Side-chain recognition of a Flavobacteriales HTH hxlR-type domain-containing protein by a minibinder

Target, the HTH hxlR-type domain-containing protein from Flavobacteriales: MNIKTGFIIKLVSNQDLKMKKQSYCPVNQSLDVIGDKWTLLIIRDIMFHGKRHFNEFLTSEEKIAKNILSDRLKKLVNTVILVKVPDESHKQKNKYILDYSGIDLIPIMIELYLWAGWTNKTSESDFNLVLEMKNSKFRFQEQLKKTLTLEIKEAFKNNDDLFKKTMKKISPGIKTIAEITKGI

Starting minibinder: MSISQEYKEVVFEIRENIHQPTSPAFAQRQRRLLKEMKEAYARDGDEETKEMIEVLENWMAILGVPETQ

Modelled complex:
Amino acid sequence: MNIKTGFIIKLVSNQDLKMKKQSYCPVNQSLDVIGDKWTLLIIRDIMFHGKRHFNEFLTSEEKIAKNILSDRLKKLVNTVILVKVPDESHKQKNKYILDYSGIDLIPIMIELYLWAGWTNKTSESDFNLVLEMKNSKFRFQEQLKKTLTLEIKEAFKNNDDLFKKTMKKISPGIKTIAEITKGI
Amino acid sequence: MSISQEYKEVVFEIRENIHQPTSPAFAQRQRRLLKEMKEAYARDGDEETKEMIEVLENWMAILGVPETQ
């Protein structure tokens, strides 16, 4: 057990590092979950464009194909970045909302906007968003987090079955060394 | 509070803070709850309690929290 910092921490042994059986780099491990182009664009659409339904994601300017979208939404639900919620207001439709692990990606998404938005051509609306982020980054971040957190809390509050199903899922944005070793 | 209510609070807090380090105090709360749930299951064999044990054990493993100190 690793408690050298007063926190419960997980460290790879020096012997396992020397054996080089796998990459333990946190960036590499993050990319296993979110390193696909379409994954972050779907998250963007939920965070900044108000999209929640399959047909709304298809309207993205990047023109994601239906089969790719279906596969990525399934992955995001299975990796506990999204929750699939029945939509009472749309007959036979589900909506996709961010789970807590997905909400925690807000700072990363903001830094992507800031990193590219000054040096590349962008629309006036996207540039206005970049400017808002730059001028009040932490306030923007906290307000967005509050809004999205309320959405997921309301979904769990109103659906006990959803809560139980969701709590069984592992959060693969943070794969454990044990899961990686098992090939999961 | 009831075991079921404590379970919901603990699992909700784990999930809400999944990308944060687990404090020793919160790790101990998880161990106490796990022990209580296992004792309750040993008394009545309730399948819902068994499911709660399995879920908490999985999350503790993800967090690196050993079941015993």

All structures and effects described here were predicted by computation, and none was checked by experiment.

1. Consider Arg15Lys, which was predicted to leave binding about the same. In the binder's first helix, Arg15 formed a salt bridge with target Asp99 and lay against target Tyr100 and Met167. Lysine kept the packing but lost the bridge, suggesting that this ion pair contributed little in the starting pose. The starting design remained the parent sequence.

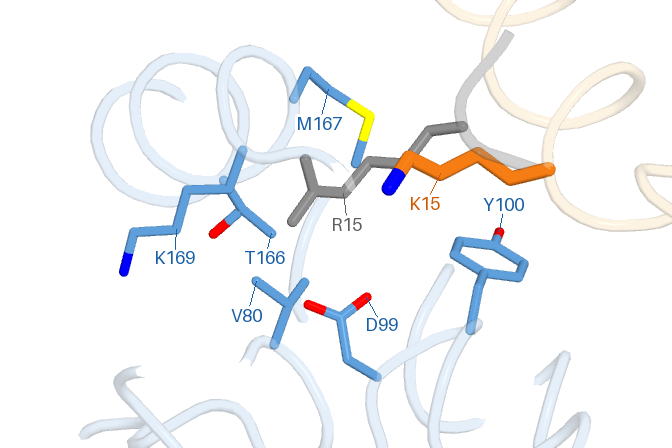
Arg15Lys near target Asp99, Tyr100 and Met167, with the old side chain in gray, the new one in orange and target residues in blue. Throughout, dashed lines are the polar contacts of just the one model drawn; the text goes by what most predictions agree on, which may be fewer bonds.

2. With Phe12Gln introduced, predicted affinity held roughly steady. Phe12, also in the first helix, had nestled among target Tyr100, Lys153, Phe156 and Phe163. Glutamine instead hydrogen-bonded to Tyr100 and touched Phe163 and Met167, while binder Val11 and Trp59 reached target Phe163 and Ile170, respectively. These additions may have offset the loss of the ring. The mutation was not kept.

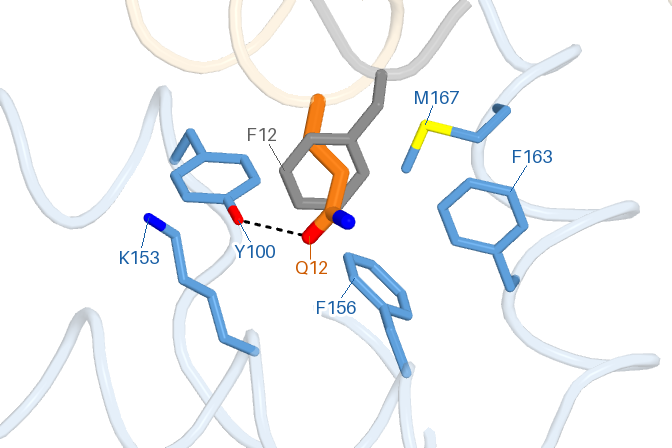
Phe12Gln with target Tyr100, Lys153, Phe156, Phe163 and Met167.

3. For Pro24Met, the model expected binding to hold. Pro24, in the binder's second helix, had no consistent partner. Methionine lay against target Asn2 and Gly6, and its backbone, now bearing the amide hydrogen that proline lacks, hydrogen-bonded to that of Gly6. Binder Thr22, Ser23 and Val65 also met the target's N-terminal segment. These extra contacts brought no evident benefit, and proline stayed.

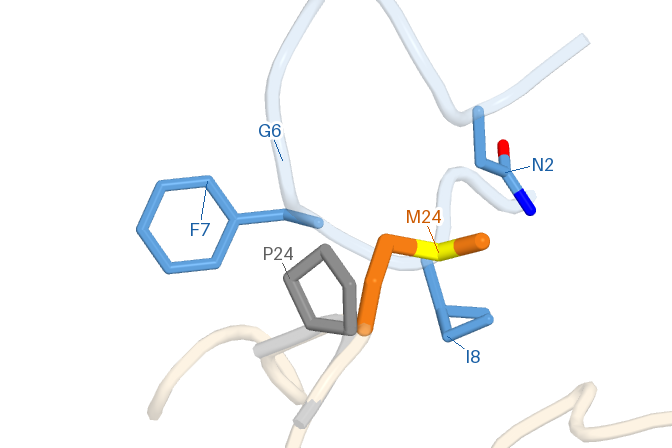
Pro24Met with target Asn2, Gly6, Phe7 and Ile8.

4. When Glu16Arg was introduced into the parent sequence, predicted binding was weakened. Glu16, in the first helix, had rested against target Tyr100. The variant could not be placed on the target with confidence, so its contacts offered no explanation. Repulsion between arginine and nearby target Lys153 was one possibility. Glutamate was retained.

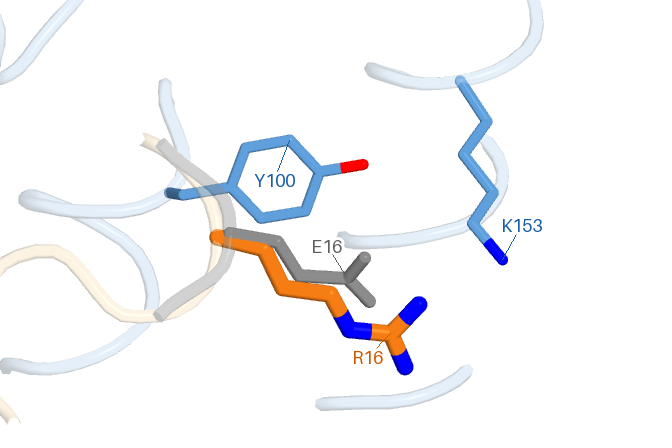
Glu16Arg with target Tyr100 and Lys153.

5. The predicted consequence of Ser4Leu was greatly strengthened binding. Ser4, near the start of the first helix, had made no lasting contact, whereas leucine lay against target Asp160 and Lys164. The binder shifted: its Lys8 hydrogen-bonded to the backbone of target Phe156, and its Val11 moved from target Met167 to Phe163, although binder Arg15 and His19 each lost a contact. Leucine probably anchored this end of the helix by covering the hydrocarbon portions of the charged target residues. This variant became the parent sequence.

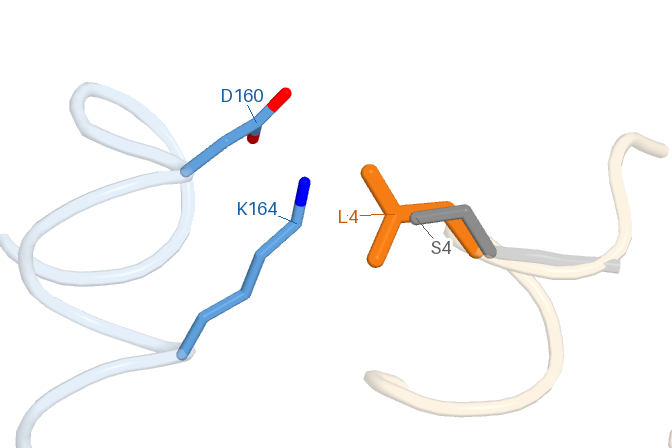
Ser4Leu with target Asp160 and Lys164, the old binder superimposed on the new pose.

6. Carrying Tyr7Trp, the binder was predicted to engage the target far less readily. Tyr7, one turn beyond Leu4, had leaned on target Phe163. Tryptophan touched both Phe163 and Lys164, but the pose changed, separating binder Phe12 from target Lys157 and binder Glu16 from target Thr149. The larger ring seemed to displace the helix at a cost that new contacts with target Met167 did not repay. Tyrosine stayed.

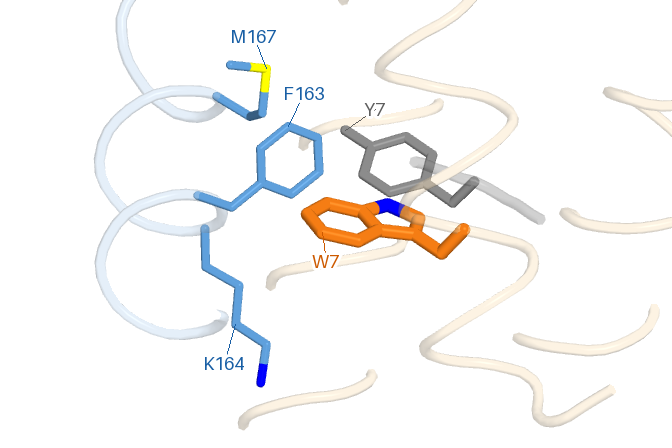
Tyr7Trp with target Phe163, Lys164 and Met167.

7. Consider Phe12Met, which worsened modelled binding sharply. In this parent, Phe12 touched target Tyr100, Phe156 and Phe163 along with Lys153 and Lys157. Methionine kept the aromatic partners and added Met167, but lost both lysines. As the binder moved, its Leu4 and Tyr7 came away from the target. Given the earlier tolerance of glutamine, the ring may have become important only in the pose adopted with Leu4. The mutation was discarded.

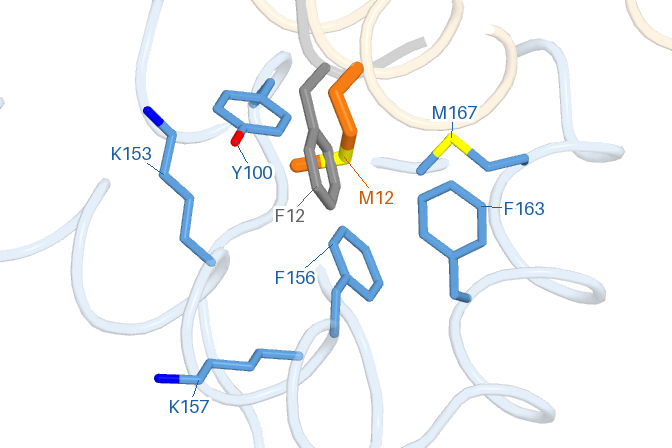
Phe12Met with target Tyr100, Lys153, Phe156, Lys157, Phe163 and Met167.

8. With Arg15His introduced, predicted affinity fell steeply. Arg15 now combined its salt bridge to target Asp99 with a hydrogen bond to target Ser101 and packing against Tyr100 and Ile170. Histidine kept only Tyr100, and neighbouring binder Glu16 lost its hold on that same tyrosine. Shorter and mostly uncharged, histidine apparently could not sustain this polar network. Arginine was retained.

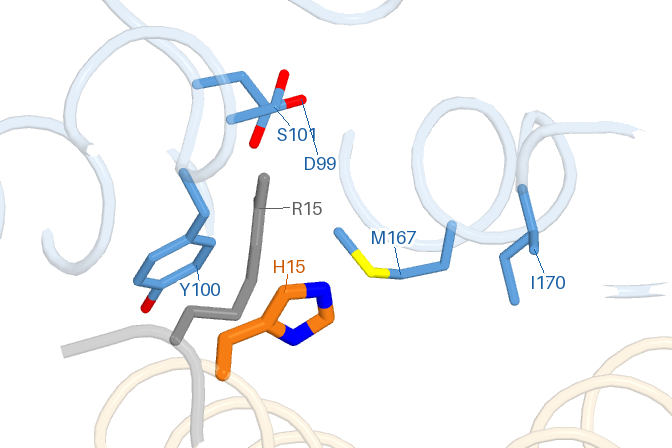
Arg15His with target Asp99, Tyr100, Ser101, Met167 and Ile170.

9. For Glu9Asp, the model expected binding to fall. Glu9, in the first helix, only grazed target Lys157, and aspartate made no persistent contact. So small a change in contacts hardly explained the result, although a shorter reach toward the lysine and aspartate's lower helix propensity could both have contributed. The parent sequence was unchanged.

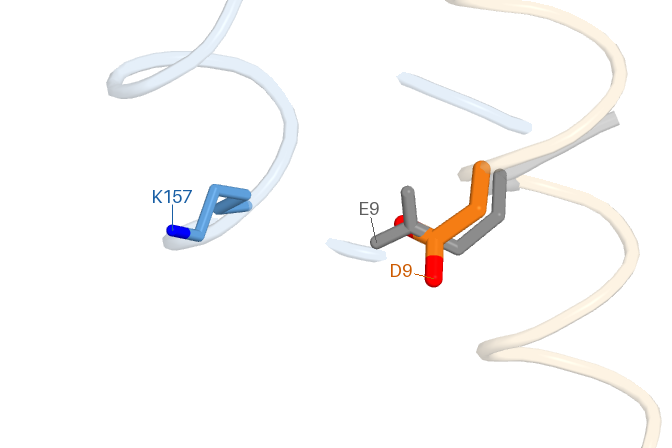
Glu9Asp with target Lys157.

10. When Arg15Lys was introduced into the Leu4 parent sequence, predicted binding was weakened. Lysine lay against target Tyr100 and Met167, as it had before, but the pose shifted and the links to target Asp99, Ser101 and Ile170 disappeared. Arginine had more partners here than in the starting design, which may explain why the same mutation now carried a cost. Its branched guanidinium group can span several acceptors more easily than a lysine amine, and it was kept.

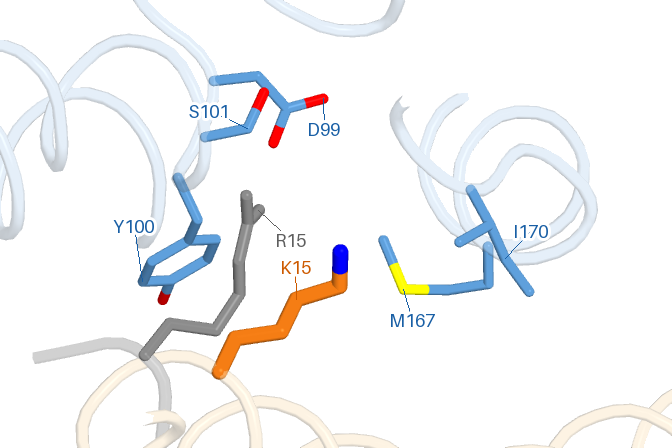
Arg15Lys with target Asp99, Tyr100, Ser101, Met167 and Ile170.

11. The predicted consequence of Val11Ile was essentially preserved binding. Val11, in the middle of the first helix, touched target Phe163, and isoleucine extended to target Met167 as well. Binder Glu48 also came close to the like-charged target Asp161, perhaps cancelling a small gain. Either branched hydrophobic residue seemed to fit, and valine remained.

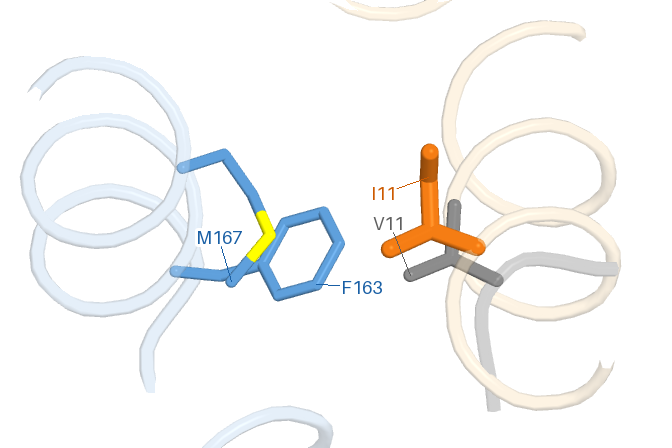
Val11Ile with target Phe163 and Met167.

12. Bearing Glu48Gln, the binder was expected to bind less readily. Glu48, in the third helix, lay along target Lys164 and formed a salt bridge with it. Glutamine kept the packing but offered only a neutral hydrogen bond. Because the two side chains are nearly identical in shape, the loss pointed to the charge itself. Glutamate stayed.

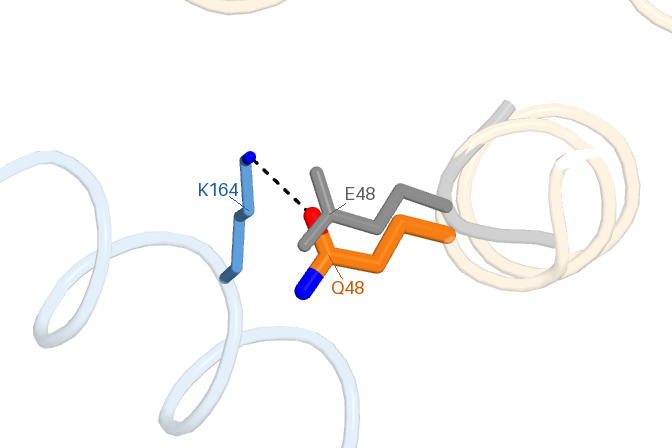
Glu48Gln with target Lys164.

13. Consider Asn58Asp, which improved predicted binding. Asn58, farther along the third helix, had hydrogen-bonded to target Ser171 and touched Pro172. In a shifted pose, aspartate lay against target Ile174, Lys175 and Ala178. Binder Leu4, Val11 and Trp59 gained target Phe163, Met167 and Ile174, respectively, while binder Glu51 and Val55 left target Lys168 and Met167. Attraction to Lys175 may have encouraged this rearrangement, although no salt bridge was seen there. This variant became the parent sequence.

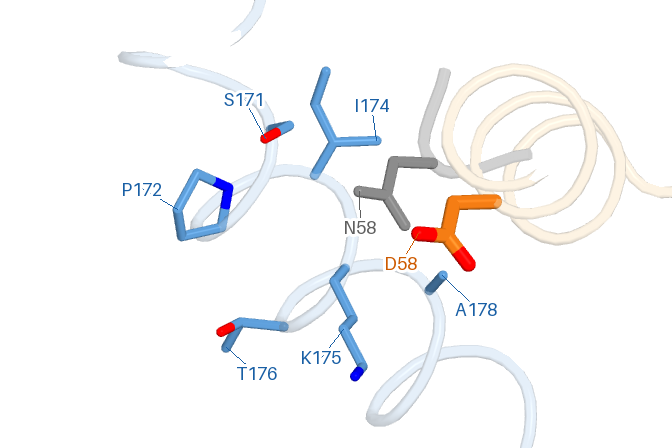
Asn58Asp with target Ser171, Pro172, Ile174, Lys175 and Ala178.

14. With Trp59Tyr introduced, computed affinity dropped markedly. Trp59, next to the new aspartate, had rested on target Ile174. Tyrosine touched Pro172 instead, and distant binder Leu4 lost target Phe163. The broad indole ring probably covered the isoleucine in a way that the smaller, hydroxyl-bearing ring could not. Tryptophan was retained.

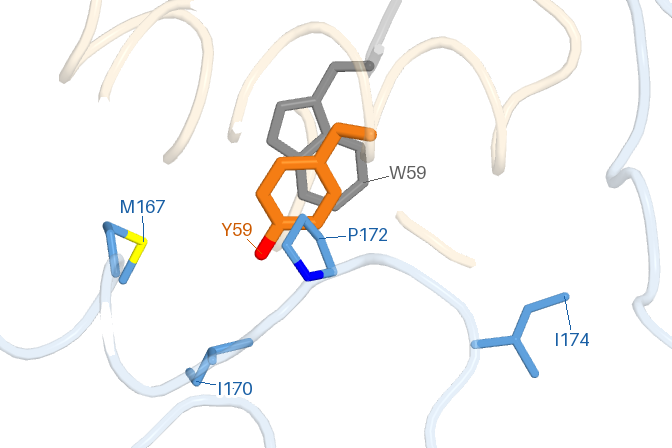
Trp59Tyr with target Met167, Ile170, Pro172 and Ile174.

15. For Gln5Tyr, the model expected a large fall in binding. Gln5, beside Leu4, had hydrogen-bonded to target Asp160, whereas tyrosine found no stable partner. The binder moved, regaining the old contacts of its Glu51 and Val55 but losing those of Asp58 with target Ile174 and Lys175, and of Leu4 with target Phe163. The flexible amide seemed to help secure the newer pose, and it stayed.

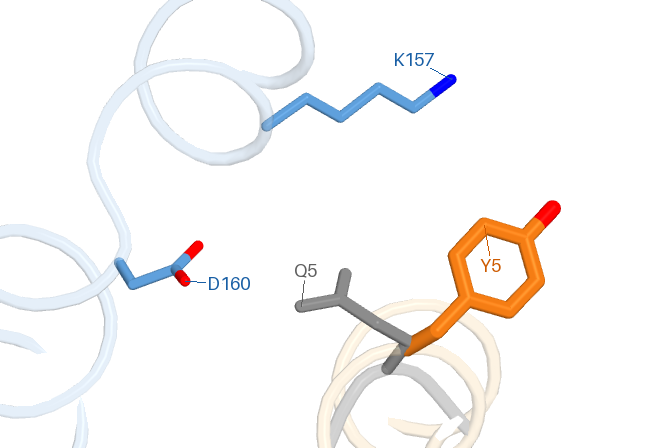
Gln5Tyr with target Lys157 and Asp160.

16. When Phe12Leu was introduced into the parent sequence, predicted binding was greatly weakened. Like methionine, leucine kept target Tyr100, Phe156 and Phe163 but lost Lys153 and Lys157. The pose again shifted, drawing binder Arg15 toward target Thr166 and detaching binder Leu4. In parents containing Leu4, hydrophobicity alone thus appeared insufficient without the reach of the flat ring. Phenylalanine was kept.

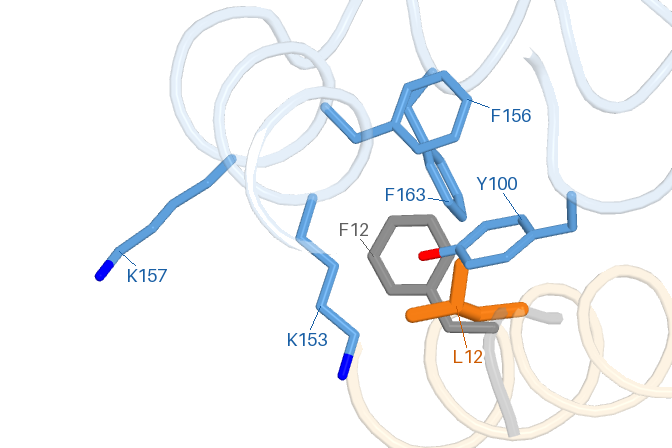
Phe12Leu with target Tyr100, Lys153, Phe156, Lys157 and Phe163.

17. The predicted consequence of Glu9Asp in the Asp58 parent sequence was much weaker binding. Glu9 now formed a salt bridge with target Lys157, which aspartate only brushed. The pose shifted, and binder Leu4, Glu48 and Asp58 each lost a packing contact. The penalty exceeded that of the earlier attempt, consistent with the shorter side chain now forfeiting an established ion pair. Glutamate remained.

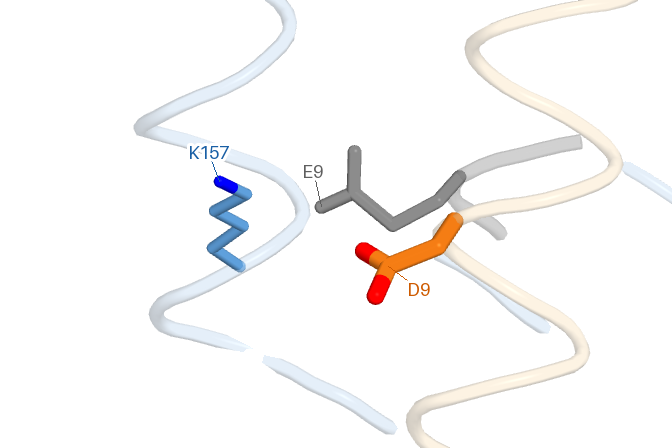
Glu9Asp with target Lys157.

18. Carrying Ala61Arg, the binder was predicted to bind far less readily. Ala61, in the third helix, had only skimmed target Ala178, Thr181 and Lys182. Arginine pressed against Lys182, bringing two positive charges together. Binder Asp58 lost target Ala178, binder Leu4 lost target Phe163, and the bridge from binder Glu9 to target Lys157 broke. Repulsion, possibly compounded by bulk, was the likely cause, and alanine stayed.

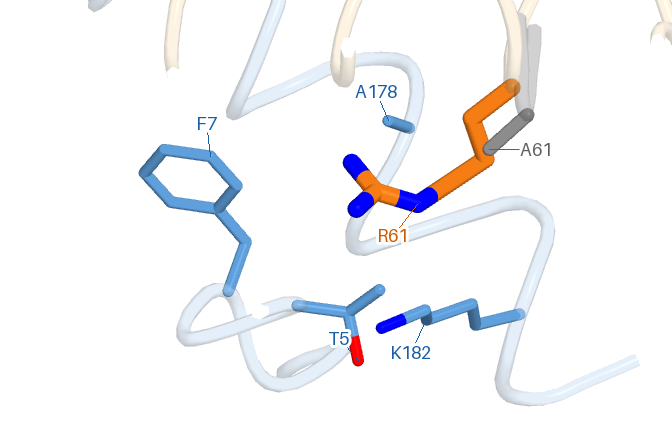
Ala61Arg with target Thr5, Phe7, Ala178 and Lys182.

The best design overall was Ser4Leu + Asn58Asp, whose interface was modelled with confidence and whose predicted binding far exceeded that of the starting design.

Its sequence was: MSILQEYKEVVFEIRENIHQPTSPAFAQRQRRLLKEMKEAYARDGDEETKEMIEVLEDWMAILGVPETQ

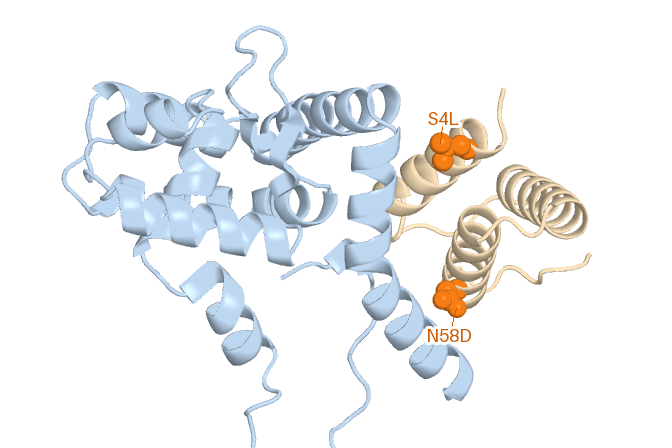
The whole final complex, with the target in pale blue, the binder in pale orange and the side chains that differ from the start as orange spheres.

The predictions favored a binder whose first helix laid hydrophobic side chains around target Phe163. Leucine at binder position 4 gave the largest gain and ultimately touched target Asp160, Phe163 and Lys164. With it in place, position 12 preferred phenylalanine, spanning the target's aromatic residues and two lysines, position 7 preferred tyrosine to tryptophan, and position 11 accepted valine or isoleucine. On the third helix, the model favored tryptophan at 59 against target Ile174, aspartate at 58 beside target Lys175, and alanine over arginine at 61.

Around this packing, the predictions favored polar side chains of matching charge and sufficient length. Binder Glu9, Glu16 and Glu48 paired with target Lys157, Lys153 and Lys164, respectively. Binder Arg15 engaged target Asp99 and Ser101, and binder Gln5 and Lys8 met target Asp160, although Lys8 was never varied.

The changes to avoid, according to the model, were placing positive charge near the target's lysines, shortening or neutralizing the residues that formed salt bridges, shrinking the rings at positions 12 and 59, and introducing larger rings at 5 and 7. Additional contacts alone did not ensure better predicted binding, and a mutation tolerated in one pose could become costly in another.